Nanobody substitutions against a phage tail protein

A phenylalanine stood out on the strands that formed most of this site on a phage tail protein. With a cysteine and a leucine it offered a nonpolar surface, while the site's loops carried several lysines and an arginine. All structures and binding outcomes here came from a model that predicts structure, and none was measured in an experiment.

Target sequence: MDFKDKINGILLTQMGAAIQTGAEALLEFPERKEVYENDWAEQNGGEYDLAEPKFKDKDVTLKMCILANNHAQFWQYRAALFNELKKAGELSLYIFDHDKTYKVFYKKSSGFKISLKRLKNVEKVFVKFDLTFKVLQNEI

Starting nanobody sequence: QLQLVESGGGLVQAGGSMRLSCAASGSIIRSLMGWHRQAPGKQRELVAAIFKLLTVYDDSVKGRFTISRDNTKNTVYLQMNSLKVEDTAVYYCARQLDDEDEETYWGQGTQVTVSS

The two are predicted to dock like this:
Amino acid sequence: MDFKDKINGILLTQMGAAIQTGAEALLEFPERKEVYENDWAEQNGGEYDLAEPKFKDKDVTLKMCILANNHAQFWQYRAALFNELKKAGELSLYIFDHDKTYKVFYKKSSGFKISLKRLKNVEKVFVKFDLTFKVLQNEI
Amino acid sequence: QLQLVESGGGLVQAGGSMRLSCAASGSIIRSLMGWHRQAPGKQRELVAAIFKLLTVYDDSVKGRFTISRDNTKNTVYLQMNSLKVEDTAVYYCARQLDDEDEETYWGQGTQVTVSS
Repeated sequence: MDFKDKINGILLTQMGAAIQTGAEALLEFPERKEVYENDWAEQNGGEYDLAEPKFKDKDVTLKMCILANNHAQFWQYRAALFNELKKAGELSLYIFDHDKTYKVFYKKSSGFKISLKRLKNVEKVFVKFDLTFKVLQNEI
Repeated sequence: QLQLVESGGGLVQAGGSMRLSCAASGSIIRSLMGWHRQAPGKQRELVAAIFKLLTVYDDSVKGRFTISRDNTKNTVYLQMNSLKVEDTAVYYCARQLDDEDEETYWGQGTQVTVSS
């Protein structure tokens, strides 16, 4: 089992990052948009426009981490990741276990926690955080 | 009832090699796994840690020690090469859960003794 997830063709591990959990939400079928309804008083039931079904984009939150040898490397890794996230246009999110590239854009980050307690004589940094992406359905 | 069981320790001459193993009773895929060591009269220190393909090493062991994992066996390894007398310690496997508590779970330790 290889952990070779990528953003914009760049291995997350090259930026000291990895997806911890949450990628399974990418497998879910998109939610259908509301269907316009006409409910004429002279008819039983409603009339629905079913000719061209349309689907919602969805938010997916991935639980992420960065593991670094020291604080300087952590800031380098964090900057490298954000430089990819802030790029104009659609991002490519490749999930190795799905063998699938998703078209997304970065929405927000949250929940940053330092998970590796400061160990004596060690500058190692392990930071967990959430990344929320909008998953685009414009080519289904 | 997560358990961590270390093995592979023993006596080795300086310059030699040794491989430690840590078998976990459950999946380690989503865990930060690590090797720590404690020499007599010293505090426990991180030797190496691994999360998926990400690794970090203490400067004193970088280039000599390699941490690796086998997810099908739920096992983490520490390959120790070019051993020095100062590597003598009890080596502990550690697991940090991927949930909110961030508790560290420890094995019982395995003794590594490097003789000149």

Numbering ran sequentially along each chain, without an antibody scheme. At the start, binder F51, L54 and V56 in CDR2 lay against the target's strands, with CDR1 and CDR3 adding further contacts. Each design was made from the reference, the best design up to that point, and compared with it.

Substituting L to F at position 53 and D to Q at position 58 was expected to hurt binding. Binder L53 had rested against target F3 and T13, whereas the phenylalanine found no lasting contact, perhaps because its ring fitted poorly. Position 58 only grazed target K124 either way. CDR3 gained contacts with target K128 and R118, but the start remained the reference.

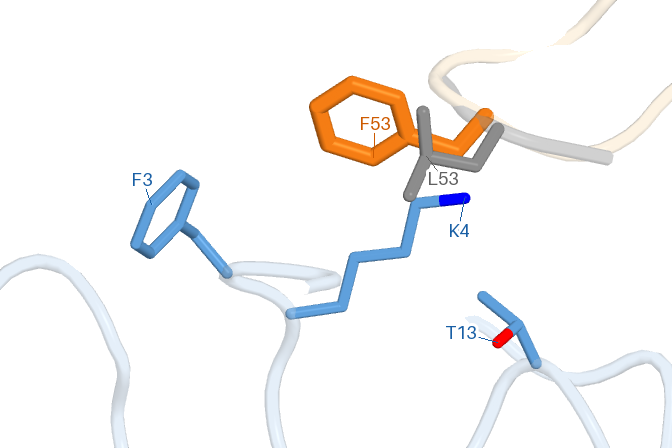
L to F at position 53, with the old side chain in gray, the new one in orange and target F3, K4 and T13 in blue. Each close-up shows one of several predicted models, with close polar atoms joined by dashes; the discussion ignores those that don't recur across predictions.

F to E at position 51, with E to Y at position 102, was expected to hurt badly. Binder F51 had covered target A18, Q20, C65 and F126, and binder E102 had touched target S115. The model could not place this design reliably. Burying a carboxylate on a largely nonpolar patch was a plausible cause, though neither substitution was tested alone.

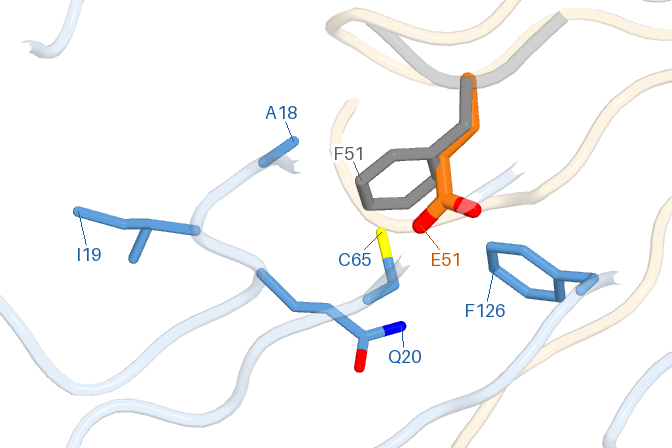
F to E at position 51, laid onto the reference pose beside target A18, Q20, C65 and F126.

A large loss was also predicted for L to T at position 54 with E to N at position 102. Binder L54 had nestled among target T13, G16, A17 and L67, and no dependable pose emerged after the change. A shorter, polar threonine may have left that space underfilled, although the asparagine could have contributed.

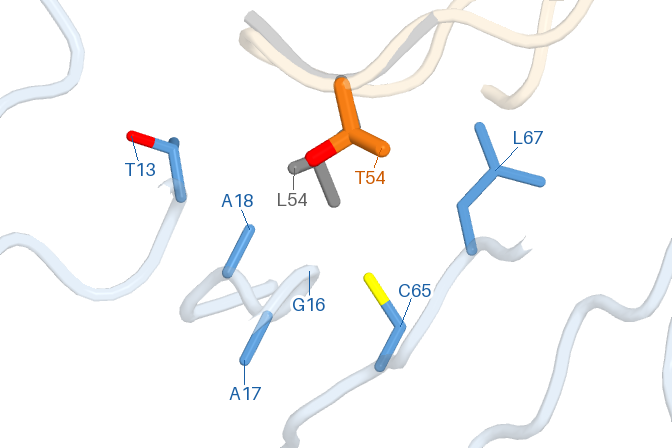
L to T at position 54, overlaid on the reference pose with target T13, G16, A17 and L67.

On its own, K to Y at position 52 was expected to hurt. The tyrosine still met target F3 but lacked the lysine's hydrogen bond to the backbone of target I19. The pose shifted, and binder R30 left target T21 to take up that bond. A slender, flexible donor seemed to suit position 52 better than a ring.

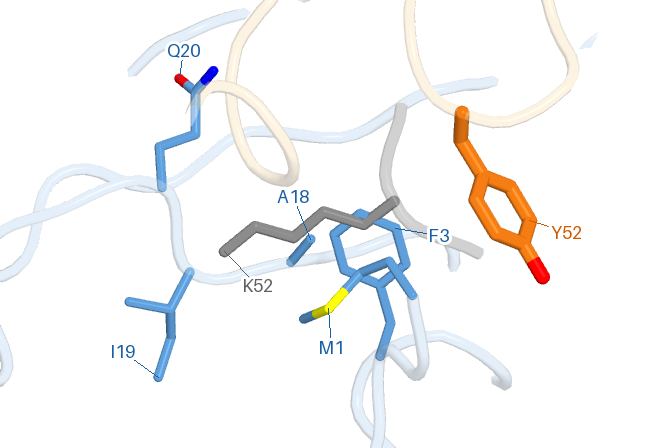
K to Y at position 52, near target F3, A18, I19 and Q20.

The design combining L to P at position 32 and L to V at position 54 was expected to bind far worse. Binder L32 had touched target L67, L116 and F126, but the new pose was too uncertain to interpret. Proline can disrupt a strand and valine reaches less far than leucine, so either could have spoiled the nonpolar fit.

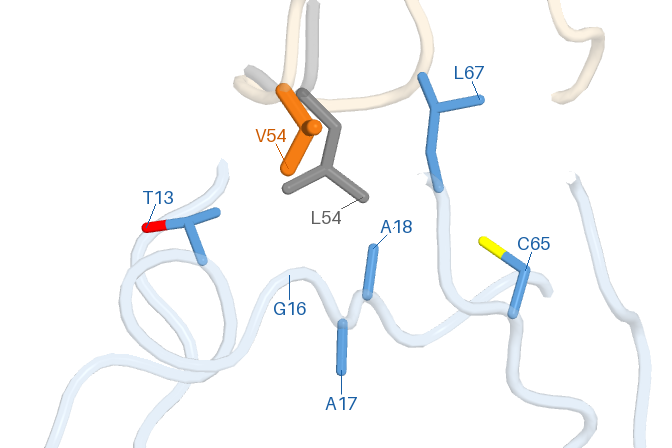
L to V at position 54, placed on the reference pose among target T13, G16, A17 and L67.

Pairing K to W at position 52 with E to Q at position 102 was expected to hurt. The tryptophan reached target F3 and T13 without bonding to I19, and the glutamine let go of target S115. The pose moved, costing binder Y57 its backbone hydrogen bonds to target N69 and K124. This echoed the tyrosine result, although two positions had changed.

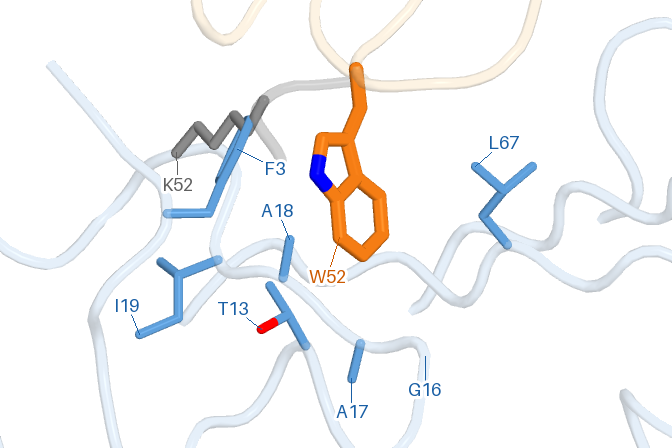
K to W at position 52, with target F3, T13 and I19.

Together, F to I at position 51 and D to E at position 98 were expected to help greatly, and this design became the reference. Binder I51 kept contact with target Q20, C65 and F126, while target A18 now met binder K52. Binder E98 stayed against target Q20. Elsewhere, binder D59 gained a salt bridge to target K124 and binder E100 a backbone hydrogen bond to target K128, although a bond to target N69 and a contact with target S115 lapsed. The smaller isoleucine may have let the nanobody seat better, but the credit belonged to the pair.

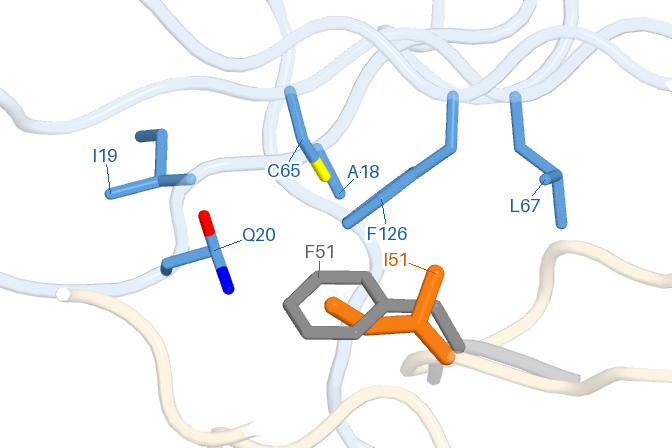
F to I at position 51, facing target Q20, C65 and F126.

S to D at position 31 was expected to help, and it was carried forward. Neither side chain held a steady contact with the target. Binder K52 gained contact with target Q20, while binder R30 lost a salt bridge to target E24 and binder L97 a backbone hydrogen bond to target K128. These contacts did not explain the gain.

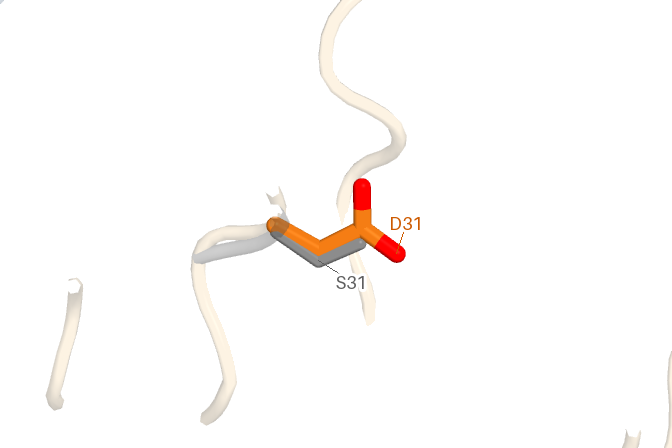
S to D at position 31, with no target residue near enough to draw.

E to R at position 102 was expected to make little difference and was not kept. The glutamate had only brushed target K117, and the arginine found no steady partner. So little contact probably explained why reversing the charge was tolerated.

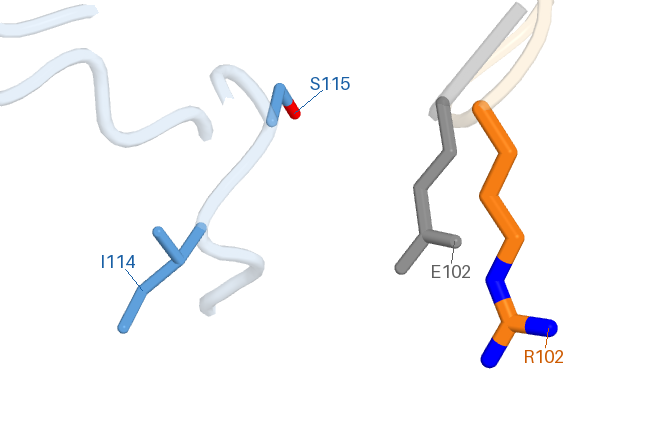
E to R at position 102, beside target I114 and S115.

Predicted binding stayed about level with R to N at position 30 and D to G at position 101. Binder N30 kept the backbone hydrogen bond to target Q20 and still touched T21, without bonding to it. The glycine gave up salt bridges to target K113 and K128, and its backbone bonded to target K128 instead of S115. Binder K52 also lost its bond to target I19, so none of the lost interactions appeared essential here.

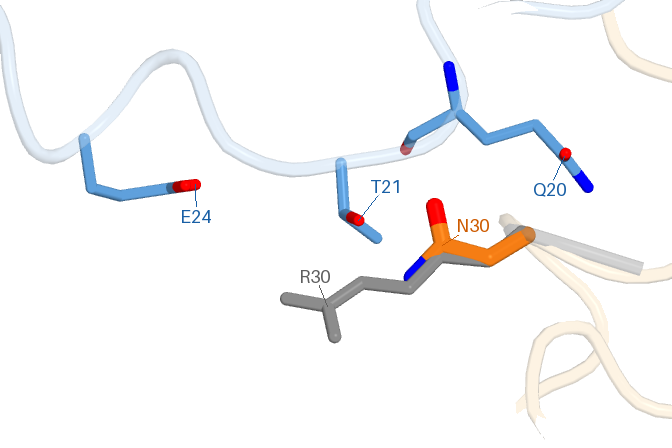
R to N at position 30, with target Q20, T21 and E24.

E to W at position 98 with E to M at position 102 was expected neither to help nor to hurt. The tryptophan stayed on target T21 but lost the contact with Q20 and the backbone hydrogen bond to K128, while the methionine settled against target S115. These changes may have offset each other, and the reference stood.

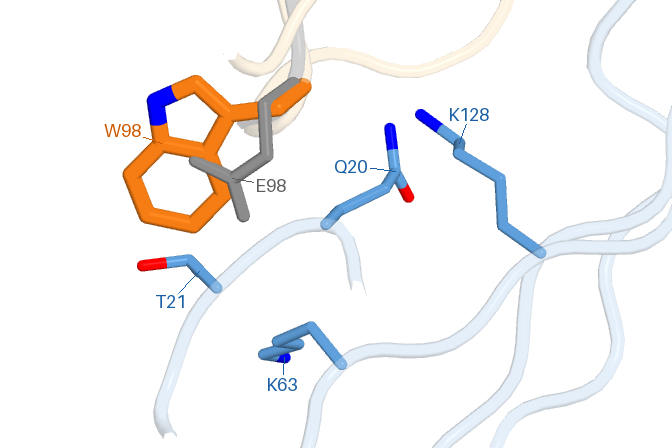
E to W at position 98, among target Q20, T21, K63 and K128.

No real change was expected from R to N at position 30 with Q to L at position 96. The asparagine again kept its backbone bond to target Q20. Leucine could not make the glutamine's hydrogen bond to the backbone of target S115 and leaned on target L116 instead, possibly an even trade. Neither substitution was retained.

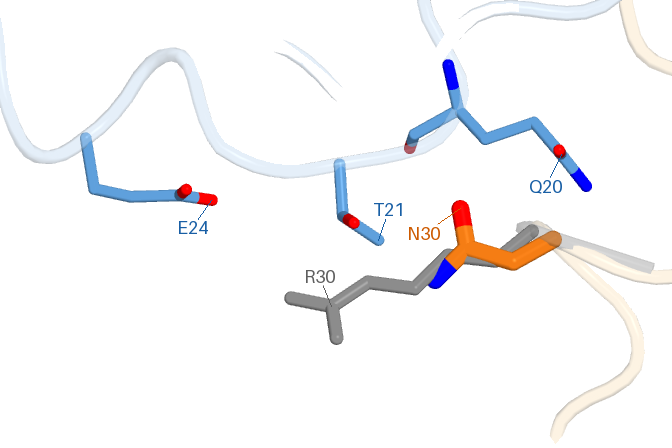
R to N at position 30, shown against target Q20, T21 and E24.

Changing Y to Q at position 57 and D to Y at position 58 was expected to hurt. The backbone hydrogen bond from position 57 to target K124 survived, and binder Y58 only skimmed target V122. However, binder L54 lost contact with target A18 and binder V56 with target A68, suggesting that the pair loosened the neighboring CDR2 packing.

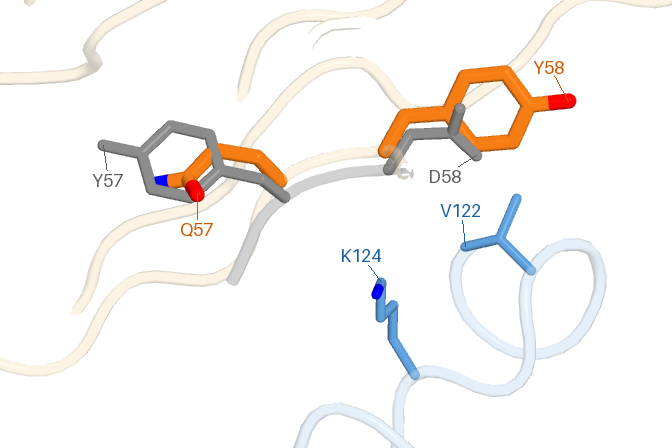
Y to Q at position 57 and D to Y at position 58, near target V122 and K124.

E to L at position 98 with E to F at position 103 was expected to help, and both entered the reference. Binder L98 kept the glutamate's contacts and added target K63, presumably along the lysine's hydrocarbon stem. Binder F103 lay against target L116 and L119, where the glutamate had held nothing. Binder Q96 gained contact with target F126, and both it and binder L97 bonded to target K128. The added packing may have outweighed the salt bridges that binder D101 lost to target K113 and K128.

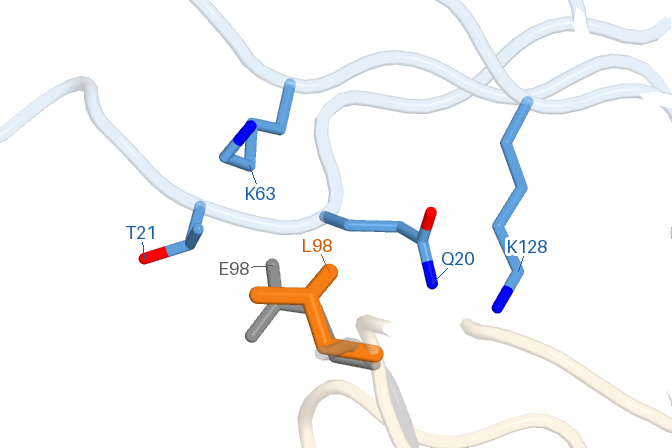
E to L at position 98, with target Q20, T21, K63 and K128.

L to F at position 97 alongside F to L at position 103 was expected to hurt. Binder F97 lost the backbone hydrogen bond to target K128, and binder L103 no longer held target L116 and L119, perhaps for lack of reach. The salt bridge from binder D59 to target K124 also went, and bridges regained to target E24 and K113 apparently did not compensate.

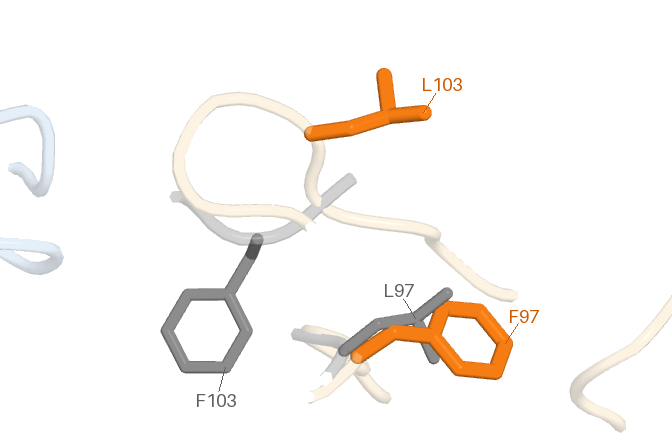
F to L at position 103 and L to F at position 97, with the old binder laid onto the new pose and no target residue near enough to draw.

The best design overall therefore carried S to D at position 31, F to I at position 51, D to L at position 98 and E to F at position 103. It was predicted to bind far better than the start, with a confidently modelled interface.

Final nanobody sequence: QLQLVESGGGLVQAGGSMRLSCAASGSIIRDLMGWHRQAPGKQRELVAAIIKLLTVYDDSVKGRFTISRDNTKNTVYLQMNSLKVEDTAVYYCARQLLDEDEFTYWGQGTQVTVSS

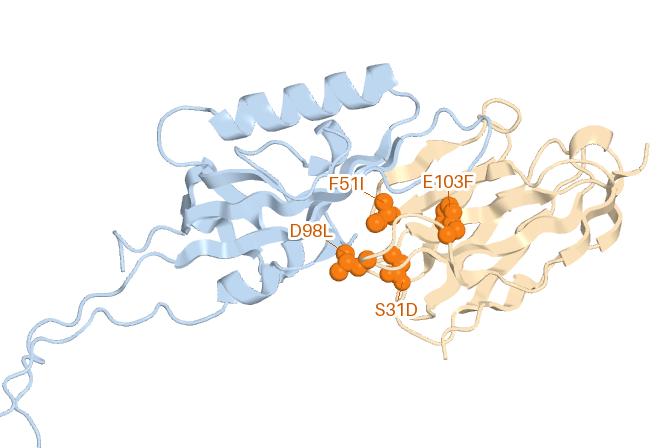
The whole final complex, with the target in pale blue, the binder in pale orange and side chains that differ from the start as orange spheres.

The predictions favored a nonpolar CDR2 core: isoleucine at binder position 51 against target C65 and F126, leucines at 53 and 54 around target T13, and valine at 56 against target L67. They preferred lysine at 52, beside the backbone of target I19. In CDR3 they favored leucine at 98 together with phenylalanine at 103, which covered target L116 and L119, along with backbone hydrogen bonds to target K128. Aspartate at binder position 31 was favored for no evident reason, while positions 30, 96, 101 and 102 tolerated some change.

The predictions argued against large aromatics at binder position 52. They most strongly disfavored designs with a negative charge at 51, a shorter side chain at 54 or proline at 32, and also disfavored those with phenylalanine at 53 or 97, leucine at 103, or changes at 57 and 58. Apart from tyrosine at 52, each of these warnings rested on paired substitutions.